Designing an antibody against the VAMP7A longin domain

The target is the longin domain of vesicle-associated membrane protein 7A from Dictyostelium discoideum: ILYACVSYKGVCLVEHKIANGNFIDLARRLITKIPPTSKKIYTSENHNFHYISENDLAFLCLCHEKLGVQIPSEFLSDIRQQFIRSYGQSFSQNSPTATYDPFIRVL

The starting antibody Fv (chains H: and L:, each numbered sequentially; unprefixed residues are the target's): VH: QVQLVQSGAEVKKPGSSVKVSCKASGGSLDDYAIHWVRQAPGQGLEWIGRILPAYGKTNYNQKFKGRATITADKSTSTAYMELSSLRSEDTAVYYCARTDLETPGFFDYWGQGTLVTVSS VL: QIQLTQSPSSLSASVGDRVTITCSASSSIFFMYWYQQKPGKAPKAWIYYDDILESGVPSRFSGSGSGTDYTLTISSLQPEDFATYYCQQDENNIYTFGGGTKVEIK

The two are predicted to dock like this:
């Protein structure tokens, strides 16, 4: 997993990256286009952006395509369960800066 | 600065094949995908396929599967596109183009083009 | 694979005119890319990720759109802008181009 984020209504709540690059800008553009409920992979060249969303809460990770689909899918499901357990219904696109930073360790 | 330099124009007969080369400078091929795009006279652009030289992975437009073969030689920083069973409608300028794997989806550099003329 | 339909296929305009080119996708896509091509030359990278101008592209150019409908706009046409413009998409690593829009001098 090279990058992961959690977003709500197109706004990034928390993110974690392992590698530097243009992926932050691309990921932020992708999250503005994720439907309220979806499960999809956006593939460009040798990278896959995996995402799941429900009720406008979205979870995205960037992976090299060699990782396949199973590990990223399980990762997204796991971080979704953990995020909902930690924050339930108490999240907002307008939360104060760093509100969700404790979740970085999960990402 | 990256430059893509292609082999020269070719005249071919129907039923033959052509192999066009694209030499990259300014870096390792491992950071890039090399794509092939053609343009028939007075017509638009048509994607043929691409290669990821780092691990030899190819992807083709379904229209060209079975006729197009894209390869790369990392030691010479050169990609190749071979098109077989040529027909008159394959007359076109053939371009190589690249994507930077950190800014994917976008052809940031293009070769000068190679005119392939198929005539009897 | 996703088809891109550019409109118009050609247009004539005067220097100083505002020019709008549309590109419609047969199904929803995430990103649109644009290229400029002058006669006898290879295409040039122009706009990527819908609205980001490539280095050296004049600020009179802009891109916009989402889903299936995208536009390239030239706010005040200049003599060097007479060219053919192509849109392109990359969903699922399958690359397709629009048919092109030729911008000519009136």

All structures and binding effects here come from computation rather than measurement.

1. Problem: What happens with F to Q at position L:30 and Y to H at position L:95? Solution: The modelled interface improves, and this design becomes the current lead. In CDR-L1, L:F30 lies against target L30, K33, Y42 and Y51. Glutamine keeps the packing on L30 and Y42, and its amide adds a hydrogen bond to Y51. In CDR-L3, histidine gives up the tyrosine's bond to E45, while L:Y33 and L:D90 gain contacts with Y42. Better polar pairing with the target's tyrosines may explain the gain, though neither mutation is tested alone.

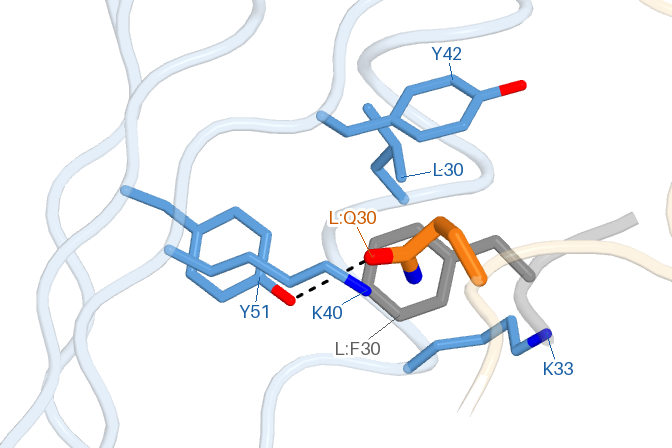
F to Q at position L:30 near target Y42 and Y51, with the old side chain gray, the new one orange and target residues blue. Throughout, dashed lines are the polar contacts of just the one model drawn; the description keeps to bonds found in a majority of the models.

2. Problem: How does the lead respond to L to I at position H:101, Q to F at position L:30 and N to L at position L:93? Solution: The modelled interface deteriorates sharply. In CDR-H3, isoleucine loses the leucine's packing on E45. L:L93 lacks the amide that bonds to the E45 backbone, and H:H35 and H:T99 also release E45. Phenylalanine trades the Y51 hydrogen bond for broader packing. The widespread loosening around E45 is a plausible cause.

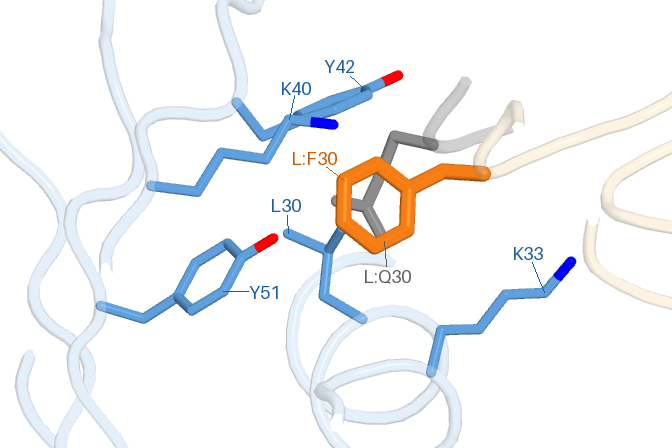
Q to F at position L:30, with target L30, K33, K40, Y42 and Y51.

3. Problem: What follows from Y to K at position L:49 and D to T at position L:50? Solution: There is a large deterioration in the modelled interface. In the lead, these CDR-L2 residues rest on target L26 and form a salt bridge with K33, respectively. The mutant cannot be placed reliably, so its contacts are unknown. Removing an acid and adding a base probably suits this positively charged helix poorly.

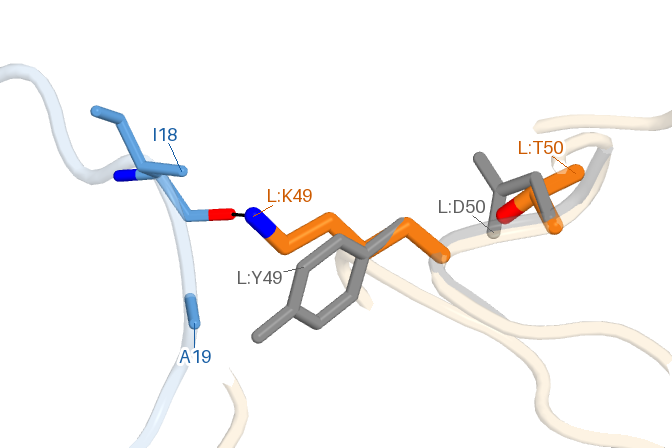
Y to K at position L:49 and D to T at position L:50, with target I18 and A19 and the old binder overlaid on the new pose.

4. Problem: What about T to V at position H:99 with Q to F at position L:30? Solution: The modelled interface is essentially unchanged, and the current lead stays. Valine replaces threonine's hydroxyl with a methyl, so it touches E45 without hydrogen bonding. Phenylalanine likewise exchanges the Y51 bond for packing. New contacts from H:Y55 to H64 and from H:K57 to E65 may offset these losses.

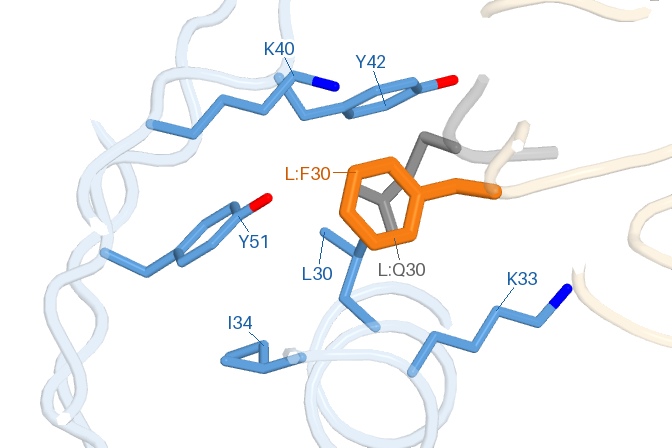
Q to F at position L:30 beside target L30, K33, I34, Y42 and Y51.

5. Problem: How does T to N at position H:103 fare alongside Q to F at position L:30? Solution: This pair makes the modelled interface deteriorate. Asparagine keeps threonine's contact with N22 and adds a hydrogen bond to it. However, L:30 loses its bond to Y51, H:P104 leaves target L26, and Y42 loses contacts with L:Y33 and L:D90. The new bond seems too little to compensate.

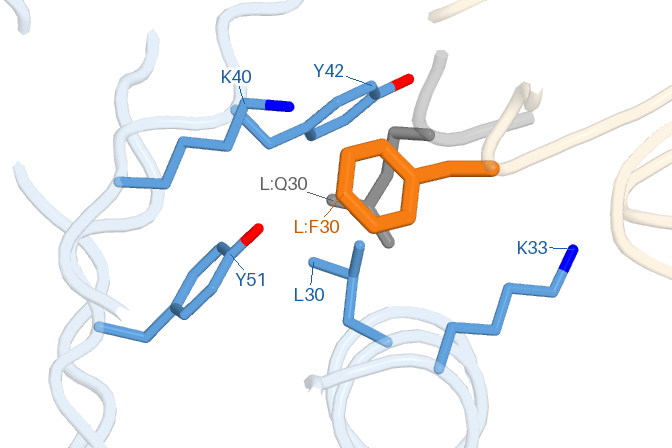
Target L30, K33, Y42 and Y51 around Q to F at position L:30.

6. Problem: What comes of G to I at position H:105 and Q to W at position L:30? Solution: The modelled interface probably deteriorates. Where glycine only grazes S44, isoleucine presses on S44 and E45. Tryptophan reaches as far as I34 but makes no hydrogen bond to Y51. Meanwhile H:P104 comes away from target L26 and S44, suggesting that the added bulk displaces existing packing.

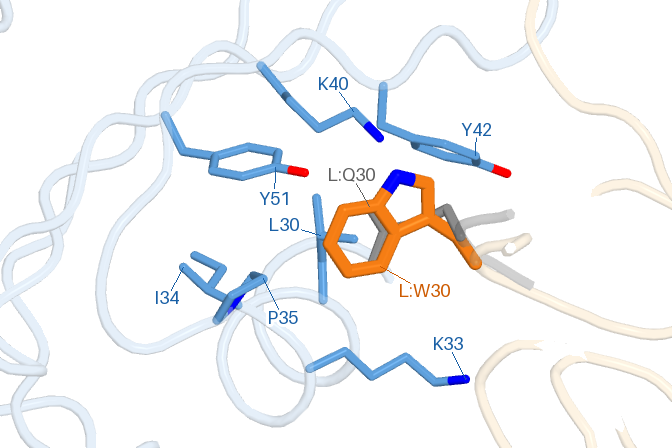
Q to W at position L:30, with target L30, K33, I34, Y42 and Y51.

7. Problem: Where do P to H at position H:104 and Q to W at position L:30 take the design? Solution: The modelled interface deteriorates substantially. Proline sits against target L26, S44 and E45; histidine bonds to S44 but leaves E45, as does H:L101. Tryptophan again forfeits the Y51 bond. Proline's rigid ring may help shape CDR-H3, although the two mutations' effects cannot be separated.

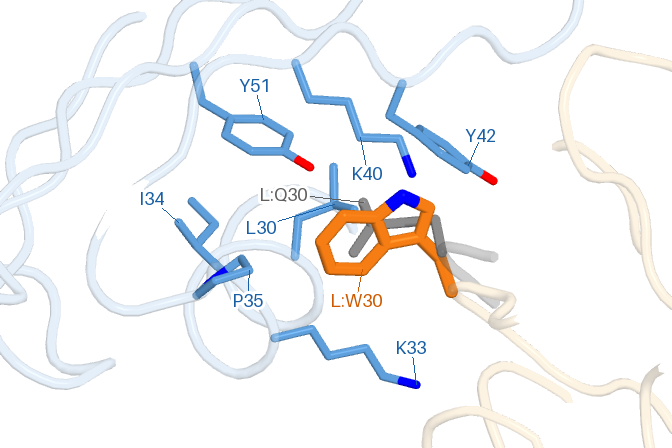
Q to W at position L:30 among target K33, I34, P35, Y42 and Y51.

8. Problem: What is the effect of E to Y at position H:102 and I to K at position L:52? Solution: The modelled interface deteriorates severely. In the lead, H:E102 touches N22 and bonds to its backbone, while L:I52 lies along R29. No dependable arrangement emerges for the mutant. Repulsion between the new lysine and R29 is one possibility, but there are no contacts to confirm it.

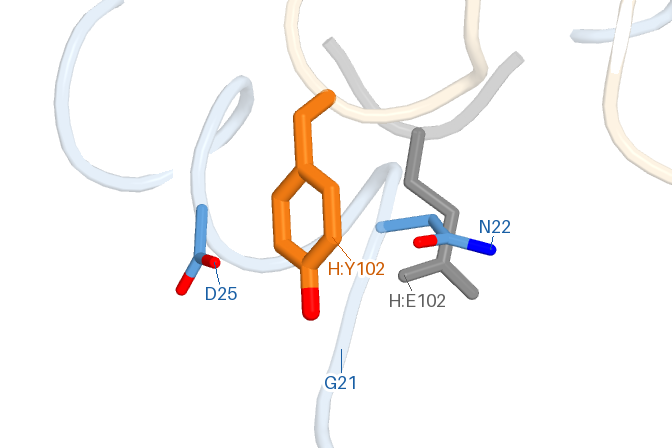
E to Y at position H:102 near target G21, N22 and D25, with the old binder superimposed on the new pose.

9. Problem: What if L to I at position H:101 and Q to F at position L:30 are made with L:N93 left intact? Solution: Again the modelled interface deteriorates sharply, this time without a trustworthy placement. The mutations replace residues that pack on E45 and bond to Y51. Since design 4 tolerates L:F30, suspicion falls on isoleucine, whose branch close to the backbone may fit CDR-H3 badly.

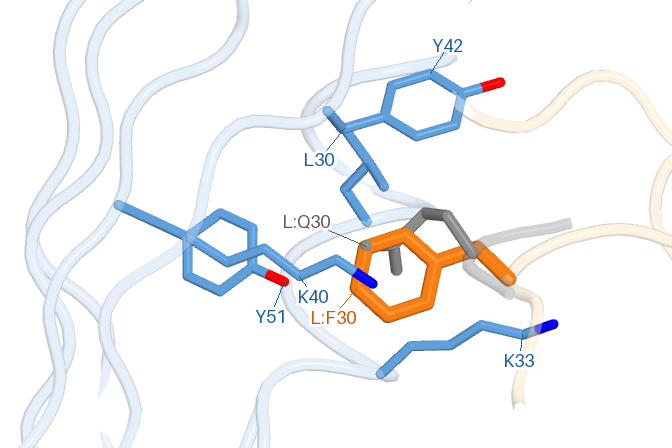
Q to F at position L:30, shown with target L30, K40, Y42 and Y51.

10. Problem: How do A to E at position H:33, H to K at position H:35 and N to Y at position L:93 play out? Solution: Together they cause the modelled interface to deteriorate. In CDR-H1, an alanine touching E45 becomes an acid facing that acid, and lysine fails to replace histidine's bond to it. The H:R50 salt bridge to E45 also disappears. Tyrosine keeps the E45 backbone bond and adds bonds to the N46 backbone and E65, but charge repulsion likely outweighs them.

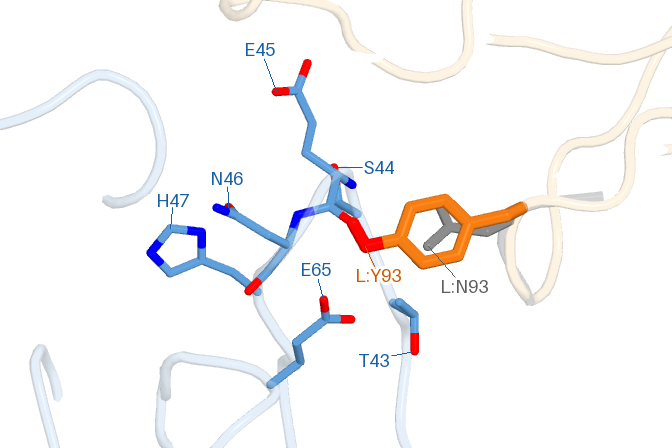
N to Y at position L:93, with target T43, S44, E45, N46 and E65.

11. Problem: What results from Y to N at position H:55, Q to F at position L:30 and N to L at position L:93? Solution: The modelled interface deteriorates. H:55, in CDR-H2, hardly meets the target in either form. Leucine still covers T43, S44 and E45 but cannot reproduce asparagine's bond to the E45 backbone, and phenylalanine drops the Y51 bond. Packing alone appears an incomplete substitute here.

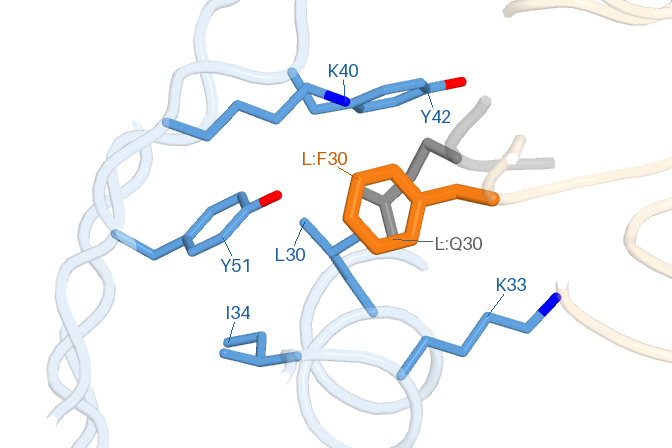
Q to F at position L:30 next to target L30, I34, Y42 and Y51.

12. Problem: How does Q to F at position L:30 combine with D to E at position L:90? Solution: The result is a deterioration of the modelled interface. L:D90 bonds to Y42 and S44 and also packs against Y42, whereas the longer glutamate retains only the Y42 bond. The Y51 bond goes too, and H:L101 and H:P104 slip off E45 and S44, respectively. Side-chain length may matter at L:90 even when charge is conserved.

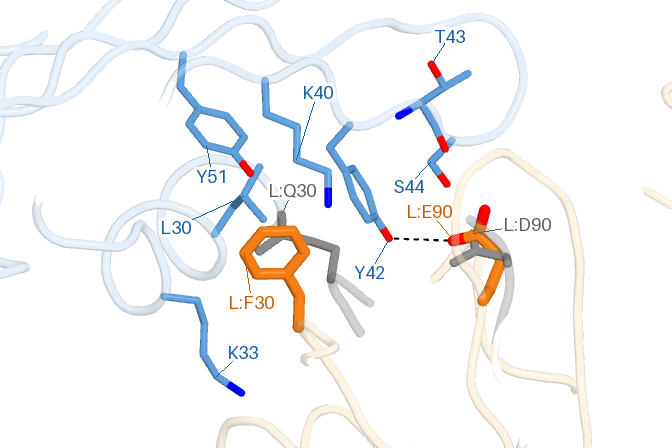
Q to F at position L:30 and D to E at position L:90, with target Y42, S44 and Y51.

13. Problem: What do R to K at position H:50 and N to Q at position L:92 bring? Solution: The modelled interface improves, making this the current lead. Lysine preserves arginine's salt bridge to E45, and L:92 stays at the fringe near T43. Elsewhere, H:K57 bonds to the E45 backbone and L:D51 pairs with K33, but H:H35 and H:T99 lose their E45 bonds and H:E102 approaches the like-charged D25. These mixed changes do not clearly explain the gain.

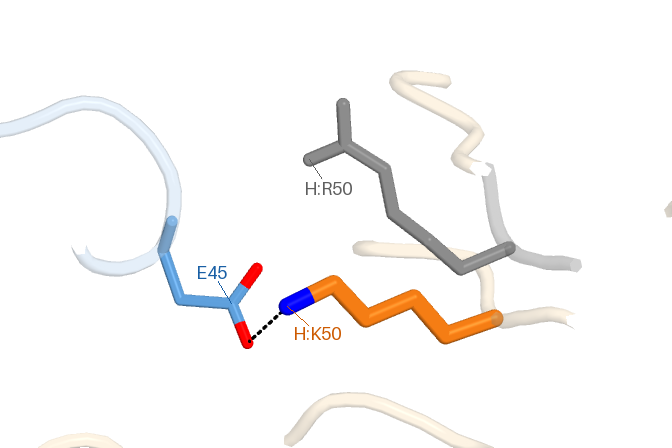
R to K at position H:50 beside target E45.

14. Problem: What happens with A to S at position H:33, Y to N at position H:55 and F to L at position H:107? Solution: The modelled interface improves, and all three mutations join the current lead. Alanine now only brushes E45, while serine's small, neutral hydroxyl hydrogen bonds to it. H:55 remains marginal, H:107 has no lasting target contact before or after, and H:P104 gains packing on F23. The serine bond is the most direct explanation, though the other mutations could contribute indirectly.

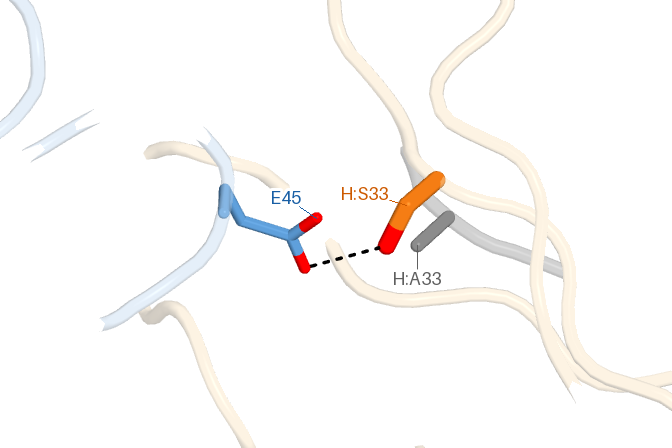
A to S at position H:33 beside target E45.

15. Problem: How does the lead take K to R at position H:50, L to D at position H:52 and Q to F at position L:30? Solution: Its modelled interface deteriorates greatly. Arginine maintains the E45 salt bridge, but aspartate largely loses leucine's contact with N46, and phenylalanine loses the Y51 bond. H:K57 also gives up its E45 backbone bond and its packing on E65. An extra acid may be unwelcome near these target glutamates.

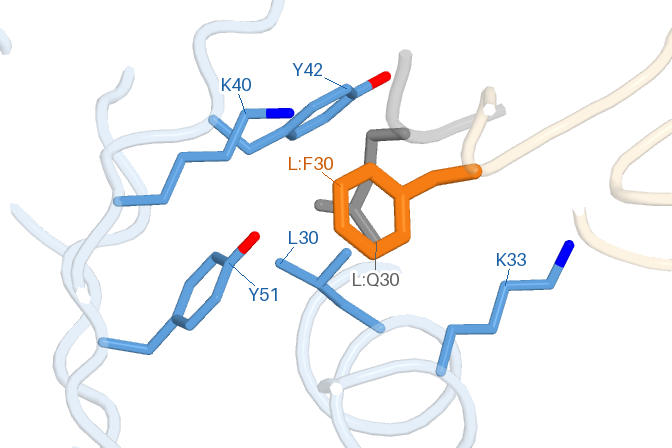
Q to F at position L:30 amid target L30, K33, K40, Y42 and Y51.

16. Problem: What follows from L to N at position H:101 and P to Y at position H:104? Solution: Here the modelled interface deteriorates. H:101 stops packing on E45 and instead bonds to N22 through its own backbone. Tyrosine keeps proline's contacts with target F23 and L26 and adds N22. Farther away, H:L52 leaves N46 and L:D51 loses a salt bridge with R29, hinting that an altered CDR-H3 shifts the wider fit.

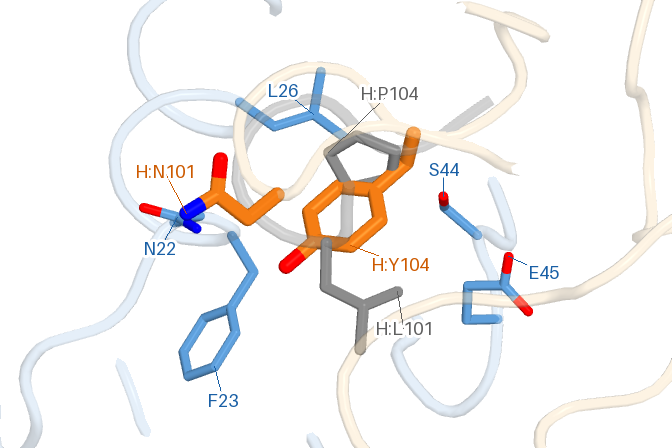
P to Y at position H:104 and L to N at position H:101, with target N22, F23, L26 and E45.

17. Problem: What comes of Q to D at position L:30 and Q to D at position L:92? Solution: The modelled interface improves slightly, and the design becomes the current lead. L:D30 retains glutamine's packing and Y51 hydrogen bond, adds a salt bridge to K40, and bonds to K33 through its own backbone. L:D92 only skims I41 and T43. The new charge pair is the likelier contributor, though it is not tested separately.

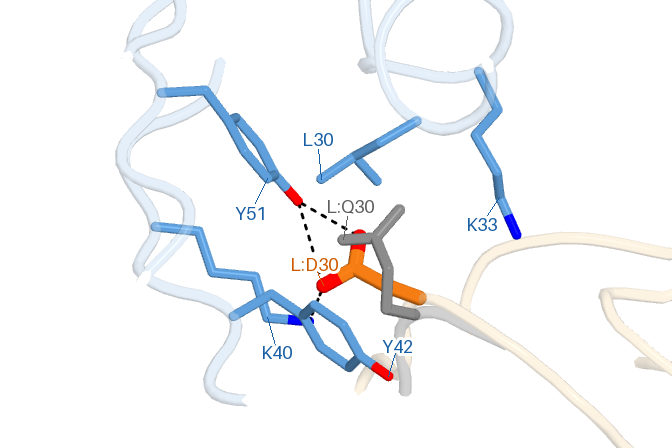
Q to D at position L:30, with target L30, K33, K40, Y42 and Y51.

Design 17 is the best overall, carrying the mutations of designs 1, 13 and 14 forward beneath its own, and its modelled interface is greatly improved over the start: VH: QVQLVQSGAEVKKPGSSVKVSCKASGGSLDDYSIHWVRQAPGQGLEWIGKILPANGKTNYNQKFKGRATITADKSTSTAYMELSSLRSEDTAVYYCARTDLETPGFLDYWGQGTLVTVSS VL: QIQLTQSPSSLSASVGDRVTITCSASSSIDFMYWYQQKPGKAPKAWIYYDDILESGVPSRFSGSGSGTDYTLTISSLQPEDFATYYCQQDEDNIHTFGGGTKVEIK

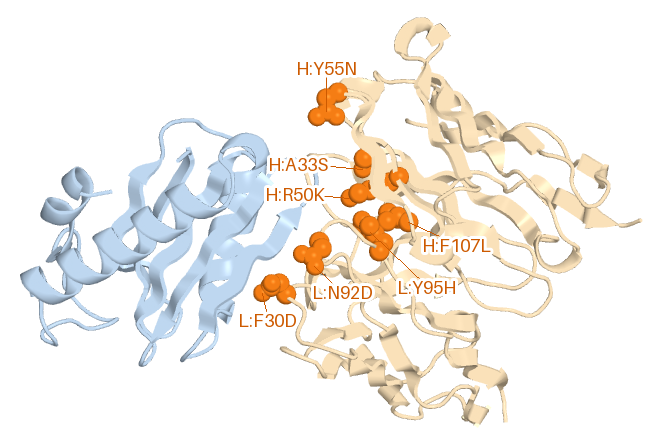
The whole final complex, with the target pale blue, the binder pale orange and side chains that differ from the start as orange spheres.

The predictions favor a binder that surrounds target E45 with complementary groups: a lysine at H:50, a small hydroxyl at H:33, and donors to its backbone at H:K57 and L:N93. H:K57 also pairs with E65. Leucines at H:52 and H:101 and proline at H:104 supply the packing, and every design replacing one of them fares worse, although always alongside other mutations.

On the light chain, the predictions favor a polar residue at L:30 that bonds to Y51, with aspartate also reaching K40, and a short acid at L:90 for Y42. Aromatic L:F31 and L:Y49 and nonpolar L:I52 cover the helix around target L26 and R29, while acidic L:D50 and L:E91 meet K33 and K40. The same predictions argue against acids close to E45, lysines facing R29 and K33, and bulkier side chains that gain packing at the cost of the hydrogen bonds at L:30 and L:93.